# Shaping a minibinder against the Big-1 domain of YeeJ

The starting design was an 87-residue minibinder that laid its β-sheet against the Big-1 domain of YeeJ, an inverse autotransporter adhesin from Escherichia coli O157:H7.

Target sequence: EISLAASKDPVIANNNDLTTLTATVADTEGNAIANSEVTFTLPEDVRANFTLGDGGKVVTDTEGKAKVTLKGTKAGAHTVTASMAGGKSEQLVVNFI

Starting binder sequence: NNNYSSFELLKEITLDSGTIITIYYTENKQQKRASLVFSNADKLDKDIIDKYVDEFVKYIKELKGDPSPPEIEYTNDGYVIVYMELQ

Computed backbone of the complex, before any changes:
């Protein structure tokens, strides 16, 4: 189980305004899964317009949360994917203005 | 649906000064927001900014319904952003 949220939406597309992406990872019983690597990505065609903190890779904490920052220069609705080993992923649309 | 989102570019105007004025509407599960964005606005008179804010309020009222009072943010890199929330 993986869920994905953004702390700010919309984000100003000025390459300075930040949103924090949080992936929350739990087992099928709802128990947090710590120390699991989560990879955040954007679509390849816009990837150069955006910057993910920590290279977009971070491990979950004791509450099962993995957090990275995101900023960028391209206005529009952009889909972020958070993914893990074993093929689990989740998507979130973040609006940039 | 859990991945709900809407993005609309409603209007874009380029001033003779080079300032670009853009109106967006964005929506997700948590909020509906109209945004007025001035780019390259370092040299724009405040009176002109205020005029466009007033027009933005009227435009959104007619198009989307009664907005919250506008909130204005100035950035260090020449952006002015005006936000209004909708119900």
């Amino acid at each position: 189980e993986i869920s994905l949220a953004a702390s700010k939406d919309p984000v100003i597309a000025n390459n300075n305004d930040l949103t924090t992406l949080t992936a929350t990872v739990a087992d099928t019983e709802g128990n947090a899964i710590a120390n699991s690597e989560v990879t955040f990505t954007l679509p390849e065609d816009v990837r150069a317009n955006f910057t993910l903190g920590d290279g977009g890779k971070v491990v979950t904490d004791t509450e099962g949360k993995a957090k990275v920052t995101l900023k960028g220069t391209k206005a529009g609705a952009h889909t972020v994917t958070a993914s893990m080993a074993g093929g689990k992923s989740e998507q979130l649309v973040v609006n940039f203005i | 649906n859990n991945n709900y989102s809407s993005f609309e570019l409603l209007k874009e105007i380029t001033l003779d000064s080079g300032t670009i004025i853009t109106i967006y509407y964005t929506e997700n599960k948590q909020q509906k927001r109209a945004s007025l964005v001035f780019s390259n606005a370092d040299k724009l008179d405040k009176d002109i900014i205020d005029k466009y804010v007033d027009e933005f309020v009227k435009y959104i009222k007619e198009l989307k319904g009664d907005p919250s009072p506008p909130e204005i943010e100035y950035t260090n890199d020449g952006y002015v952003i005006v936000y209004m929330e909708l119900q």

All structures and outcomes described here came from computation, and no affinity was measured. Target residues are labelled as such, and all others belong to the binder.

Near the target's C-terminus, S5 rested on target V93 and hydrogen-bonded to target N95. F7 lay against target G76 and N95, T26 also met target N95, and Y24 and V37 shared target I97. Along the target's N-terminal loop, N28 hydrogen-bonded to target D9, R33 leaned on target P10, Y79 covered target I12 and N14, and I81 touched target I12.

Each candidate was built on, and compared with, the best design so far, called the baseline.

## The sheet face and its flanking loops

The first candidate was F7N+Q31Y+I81V. F7 had contacted target G76 and N95, Q31 had grazed target D9 and P10, and I81 had met target I12. The substitutions rendered the binder far less sticky in the prediction, and no reliable binding mode emerged. Loss of the aromatic ring was a plausible cause, although its effect could not be separated from the others.

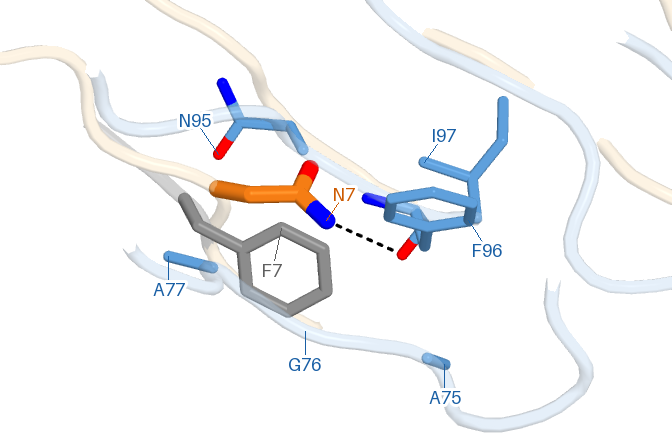
F7N beside target A75, G76, A77, N95, F96 and I97, with the old side chain gray, the new one orange and target residues blue. Only one of the repeated predictions is pictured each time, with dashes for its possible hydrogen bonds; the description keeps to bonds found in a majority of the models.

T75P replaced a loop threonine that had only brushed target N14. The computed call was that binding stayed flat, so the starting design remained the baseline. The binder shifted, with proline against target I12 and D17 and a backbone hydrogen bond to target N14. F7 moved from target G76 to P10, T26 from target N95 to D9, and R33 from target P10 to the backbone of target A6. Gains and losses apparently balanced.

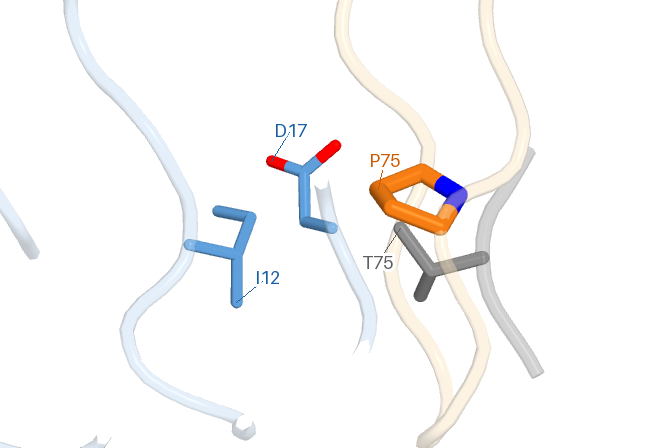
T75P near target I12 and D17, with the old binder laid onto the new pose.

N2S+T75P+N76G combined that proline with substitutions at two loop asparagines that had lacked steady target contact. Binding was predicted to improve, and this became the baseline. The binder shifted much as before, but the backbone at P75 now also bonded to target N16, and R33 bonded to the backbone of both target A6 and S7. S2 grazed target E90, and binder G76 grazed target N14. Since proline alone had been neutral, the gain required at least one of its companions. Perhaps glycine's flexibility let the loop settle more closely.

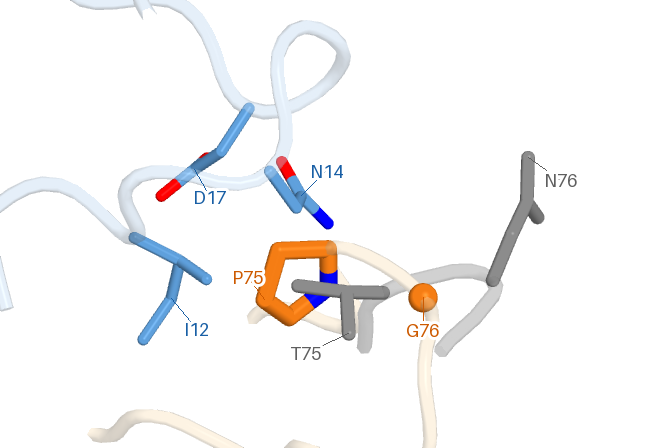
T75P+N76G near target I12, N14 and D17, with the old binder laid onto the new pose.

N3V altered a residue that had skimmed target Q91 and V93. The modelled complex bound slightly more tightly than the baseline, and the substitution was kept. Valine nestled against target Q91, L92 and V93, while Q30 gained contact with target A5. A branched nonpolar side chain probably suited this partly hydrophobic strand better than an amide did.

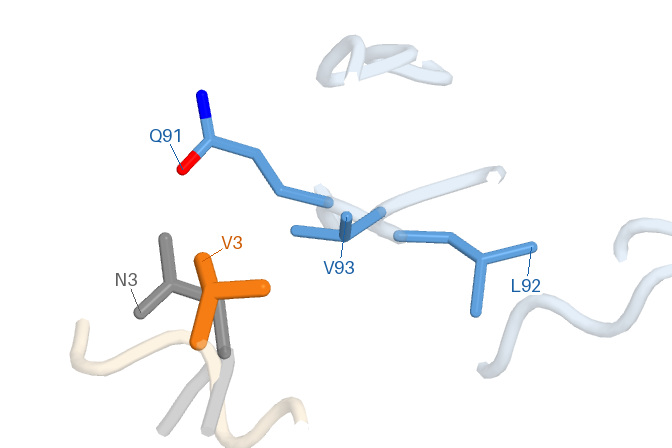
N3V beside target Q91, L92 and V93.

S68T added a methyl group to a loop residue with no stable target contact. The model suggested that recognition was unaffected, and serine was retained. Threonine also stayed clear of the target, the likely reason it mattered little. Elsewhere, Q31 gained a hydrogen bond to the backbone of target A6 as Q30 left target A5.

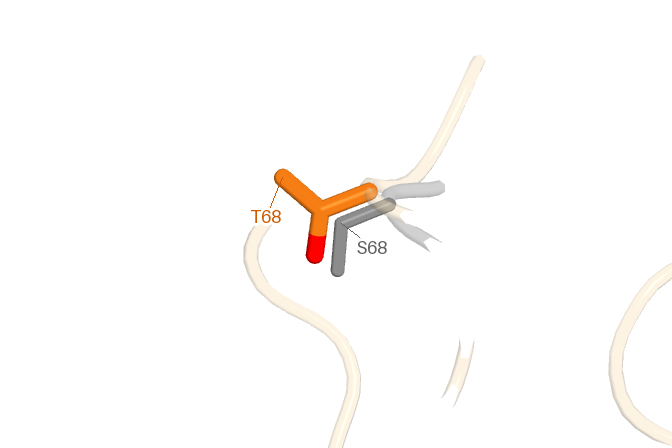
S68T, with no target residue close enough to be drawn.

## The central strands and their surroundings

In N1H+V37Y+E85L, N1 had lightly touched target S89 and E90, V37 had rested on target I97, and E85 had no regular partner. The interaction was predicted to be strongly disfavored, and the baseline stood. H1 nevertheless hydrogen-bonded to target Q91, while Y37 bonded to the backbone of target P10 and spread across target P10, I12 and I97. Meanwhile R33 lost its bond to target A6, and P75 left target I12. The bulky tyrosine may have made its contacts at the expense of more useful ones.

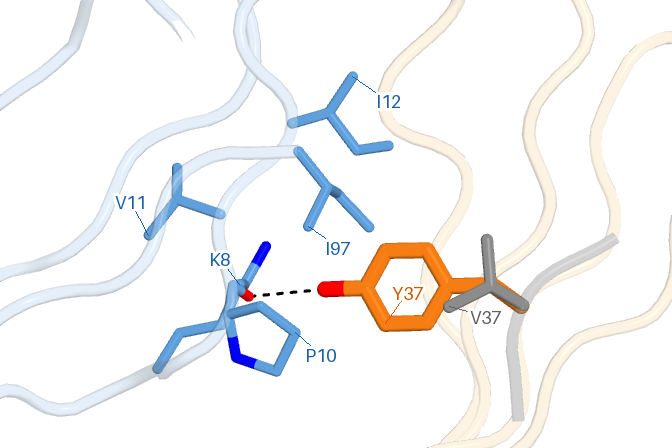
V37Y among target K8, P10, V11, I12 and I97.

E8R+L9E+Q30H changed two strand residues outside the interface, together with Q30, which had lain against target A5. The binder was computed to be less sticky, and the candidate was dropped. H30 only skimmed target L4 and E90, and R33 lost its hold on target S7 and K8. Neither R8 nor E9 engaged the target, so any harm from them was probably indirect.

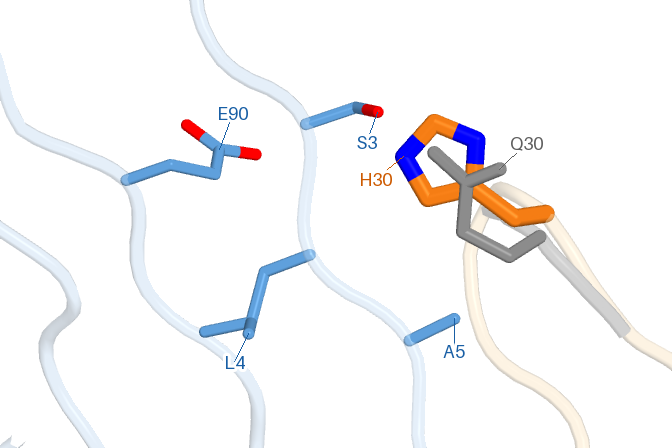
Q30H near target S3, L4, A5 and E90.

T26F+V57M+P75Q involved T26, beside target D9, the noncontacting helix residue V57, and P75, which had engaged target I12, N14, N16 and D17. Predicted binding was sharply down, so the baseline was kept. The binder could not be placed with confidence. Glutamine may have loosened a loop that proline had held in shape, though no candidate tested it alone.

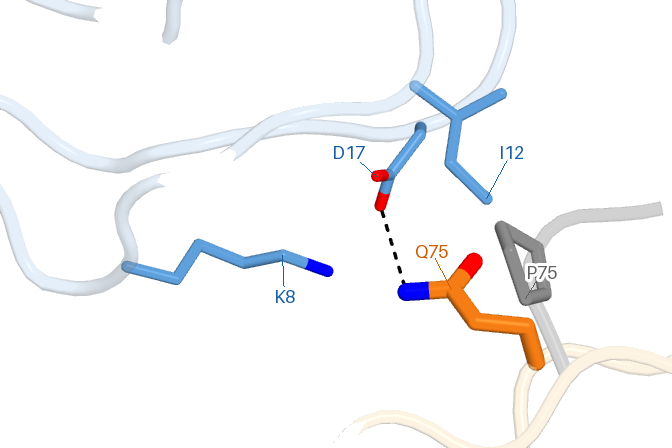
P75Q with target K8, I12 and D17.

In F7Q+R33N+Y83M, F7 had touched target P10, N95 and I97. R33 had bonded to the backbone of target A6 and S7 and lain along target K8, while Y83 had met target K8 and D9 and bonded to the backbone of target P10. Binding was expected to deteriorate greatly, and the candidate was discarded. No dependable complex formed in the model. Asparagine lacks arginine's reach, and the other replacements removed aromatic rings, so several supports may have failed together.

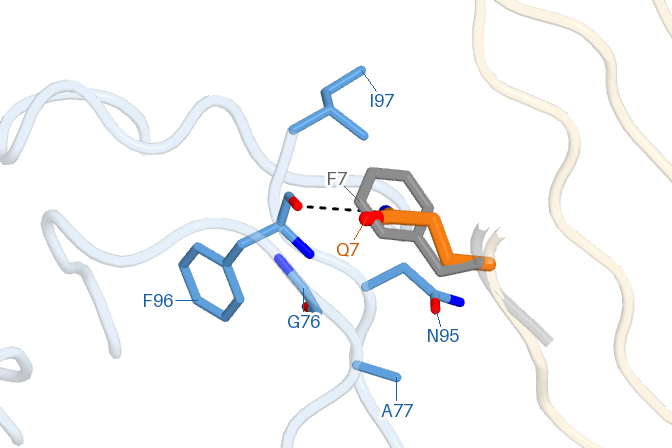
F7Q near target G76, A77, N95, F96 and I97, with the old binder laid onto the new pose.

D66E lengthened an acidic loop residue that had not engaged the target. The modelled complex bound about as tightly as the baseline, which was retained. Glutamate kept the charge and likewise found no partner, consistent with the neutral result. Elsewhere, T26 exchanged its packing against target D9 for a hydrogen bond to that residue's backbone.

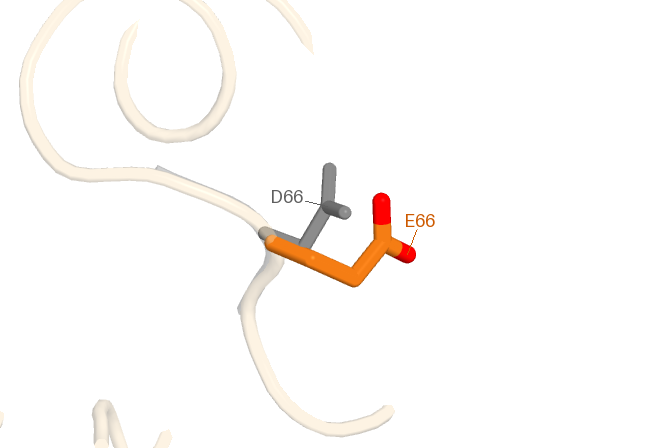
D66E, with no target residue near enough to appear.

N28T+R33E+Y79L replaced N28, by then against target L92, R33, alongside target A6, S7 and K8, and Y79, on target I12. The model suggested that recognition was severely hindered, and none of the substitutions was kept. The binder's placement became uncertain. Glutamate cannot donate hydrogen bonds to backbone carbonyls as arginine can, which made R33E a reasonable suspect among the three.

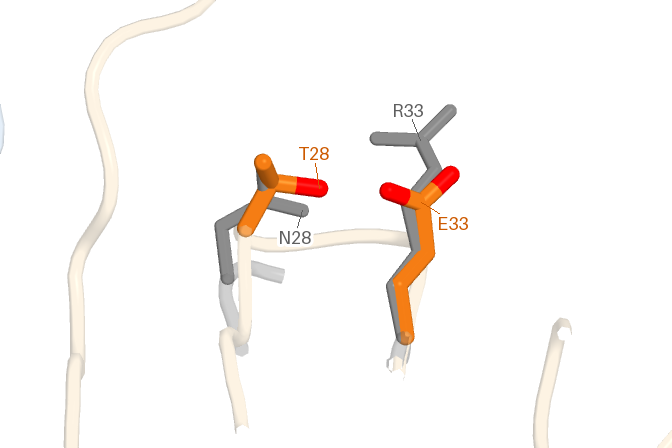
R33E+N28T, with the old binder laid onto the new pose and no target residue close enough to be drawn.

T26N exchanged one small polar residue for another next to target D9. The interaction was predicted to be unaffected, and threonine stayed. N26 hydrogen-bonded to target D9, and contacts appeared between Q31 and target A6, R33 and target D9, and S35 and target P10, while Q30 left target A5. The new polar contacts may only have repaid the cost of displacing water.

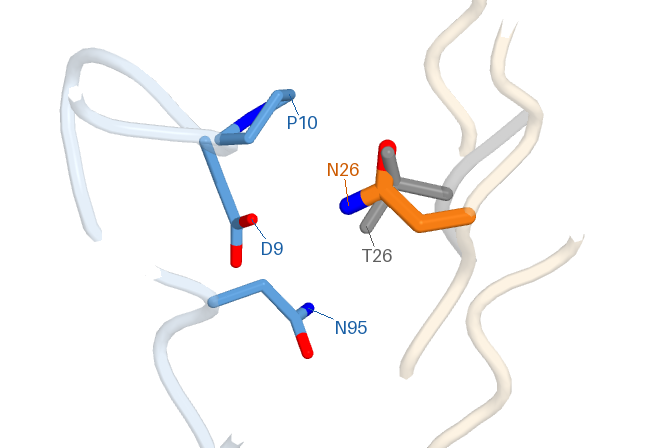
T26N beside target D9, P10 and N95.

In T26Y+K29H+Y83T, T26 had met target D9, K29 had grazed target E90, and Y83 had engaged target K8, D9 and P10. The substitutions left the binder far less sticky by prediction and were set aside. No trustworthy arrangement was found. Threonine was probably too short to replace Y83, and a ring at position 26 may have added crowding.

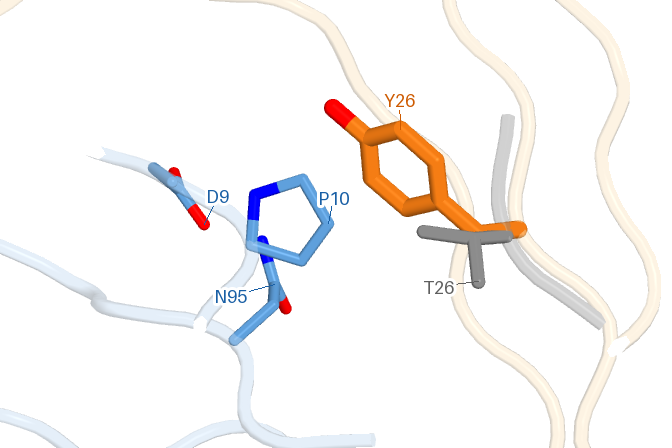
T26Y near target D9, P10 and N95, with the old binder laid onto the new pose.

## The hydrophobic patches and the polar rim

In F7Y+V37M+D77S, F7 had contacted target P10, N95 and I97, V37 had touched target I97, and D77 had hydrogen-bonded to target N14. Predicted binding persisted about unchanged, and the baseline remained. The binder shifted, with Y7 bonding to the backbone of target G76 and F96, M37 spanning target I12 and I97, and S77 just reaching target N16. New hydrogen bonds from E27 to target N95 and from N28 to target V93 may have helped offset those that R33 lost to target A6 and S7.

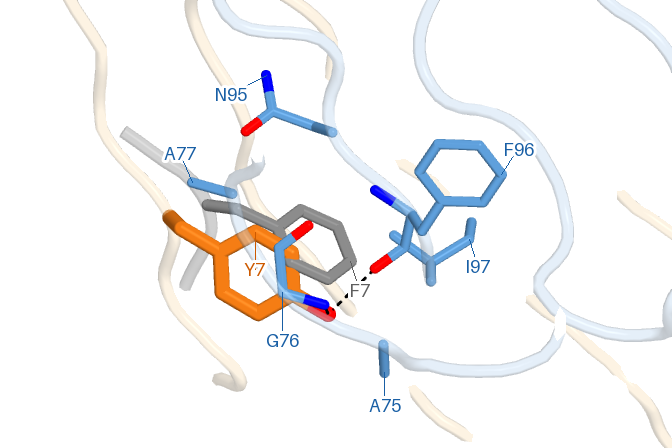
F7Y beside target A75, G76, A77, N95, F96 and I97, with the old binder laid onto the new pose.

Y24L+N28V+P75Y changed the residues lying against target I97, target L92 and the target loop from I12 to D17, respectively. The complex was computed to bind much less tightly than the baseline, and the candidate was rejected. Its geometry was too uncertain to assign contacts. Losing proline's backbone constraint or the ring at position 24 could each have contributed.

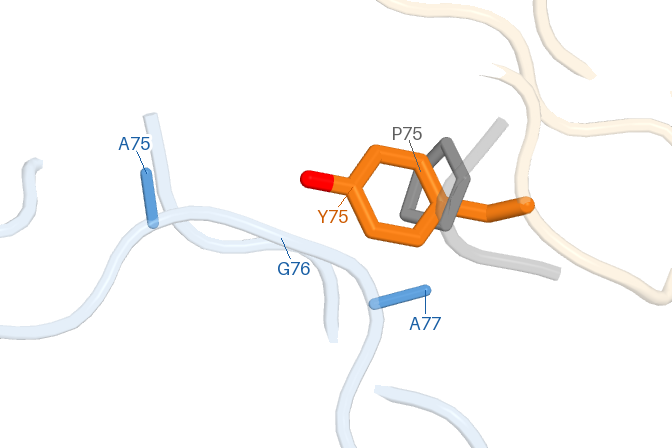
P75Y with target A75, G76 and A77, the old binder being laid onto the new pose.

In N1S+V3T+T26F, N1 had brushed target S89 and E90, V3 had covered target Q91, L92 and V93, and T26 had met target D9. The model suggested poorer recognition, so the baseline held. S1 made no lasting contact, T3 kept only target Q91, and Q30 left target A5. Replacing a valine methyl with a hydroxyl probably weakened the hydrophobic contact. F26 still lay against target D9, implying that T26F alone had not dislodged the binder in T26F+V57M+P75Q.

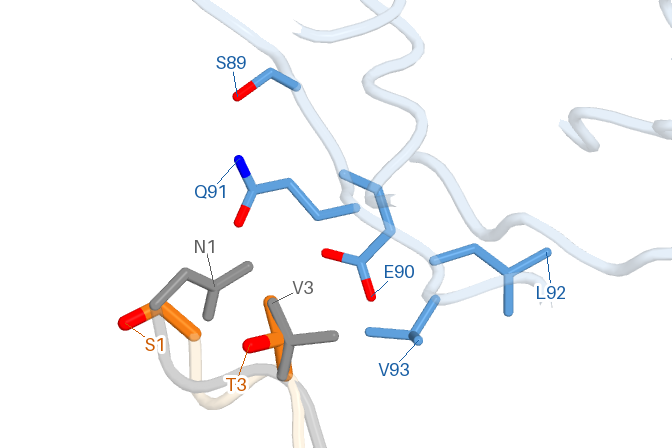
V3T+N1S beside target S89, E90, Q91, L92 and V93.

R33D+E73Y+P75N changed R33, bonded to target A6 and S7, and P75, seated on target I12 and D17. It also replaced E73, which had formed a salt bridge with target K8 while lying near the like-charged target D17. The interaction was expected to be heavily disfavored, and the candidate was dropped. No convincing placement emerged. As in earlier combinations, losing arginine's hydrogen bonds or proline's loop shape offered a likely explanation.

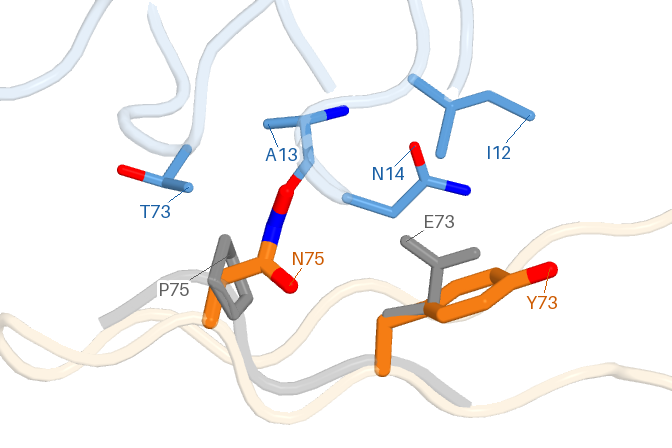
P75N+E73Y near target I12, A13, N14 and T73, with the old binder laid onto the new pose.

In S17N+I48E+I81A, S17 and I48 had been outside the interface, in a loop and a helix, and I81 by then only skimmed target P10 and I12. Here the prediction was for slightly better binding, and all three substitutions entered the baseline. None of the new residues held a steady target contact, but Y83 now rested against target P10. The smaller alanine may have made room for this, although the contacts did not establish which substitution helped.

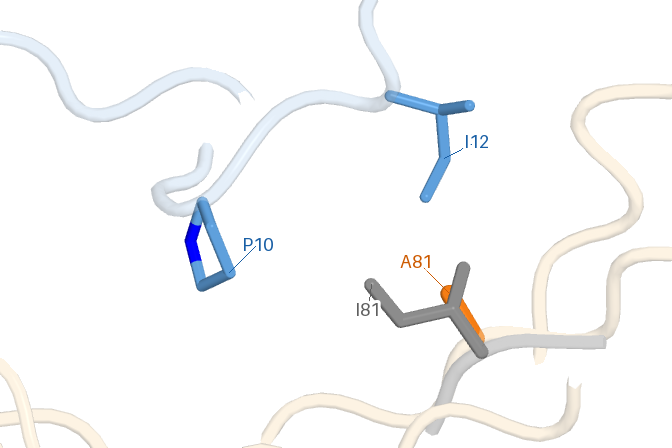
I81A near target P10 and I12.

E73R reversed the charge of the residue that paired with target K8 and lay close to target D17. It rendered the modelled binder no more or less sticky, and glutamate was retained. Arginine only grazed target K8, and Y83 lost its packing against target P10. Relief of the repulsion from target D17 may have compensated for the lost salt bridge.

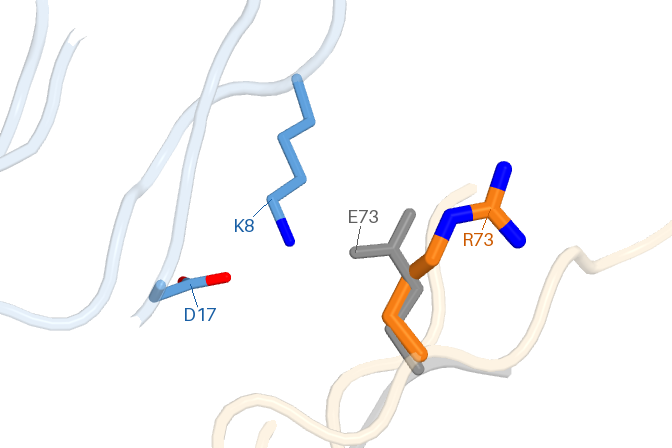
E73R with target K8 and D17.

## The whole interface

The best design carried N2S+N3V+S17N+I48E+T75P+N76G+I81A. It was predicted to bind far better than the starting design, and its interface was modelled with confidence.

Final binder sequence: NSVYSSFELLKEITLDNGTIITIYYTENKQQKRASLVFSNADKLDKDEIDKYVDEFVKYIKELKGDPSPPEIEYPGDGYVAVYMELQ

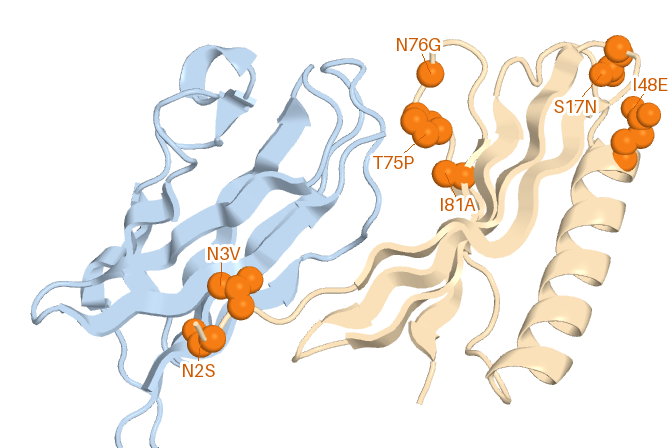
The final complex, with the target pale blue, the binder pale orange and side chains that differ from the start as orange spheres.

The predictions favored a binder that held both the target's C-terminal stretch and its N-terminal loop. On the first, they favored nonpolar valine at position 3 against target Q91 and V93, the only gain traced to a single substitution. Aromatic F7 and Y24 and aliphatic V37 surrounded target I97, supported by S5 on target V93, N28 on target L92 and a salt bridge from K29 to target E90.

Along the loop, the favored design offered a long hydrogen-bond donor, R33, to the backbone of target A6 and S7, and a tyrosine, Y83, to target K8, D9 and P10. Proline at position 75, followed by glycine, fitted target I12, N14, N16 and D17, with D77 on target N14 and Y79 on target I12. Either threonine or asparagine served at position 26, alanine sufficed at 81, and position 73 accepted either charge.

The predictions argued against small polar residues at position 3, amides at 7, rings at 26 or 37, and replacement of R33, P75 or Y83. Most of these warnings came from combined substitutions, so the blame on any one position remained an inference. Extra contacts did not by themselves improve predicted binding, particularly when established ones were lost in exchange.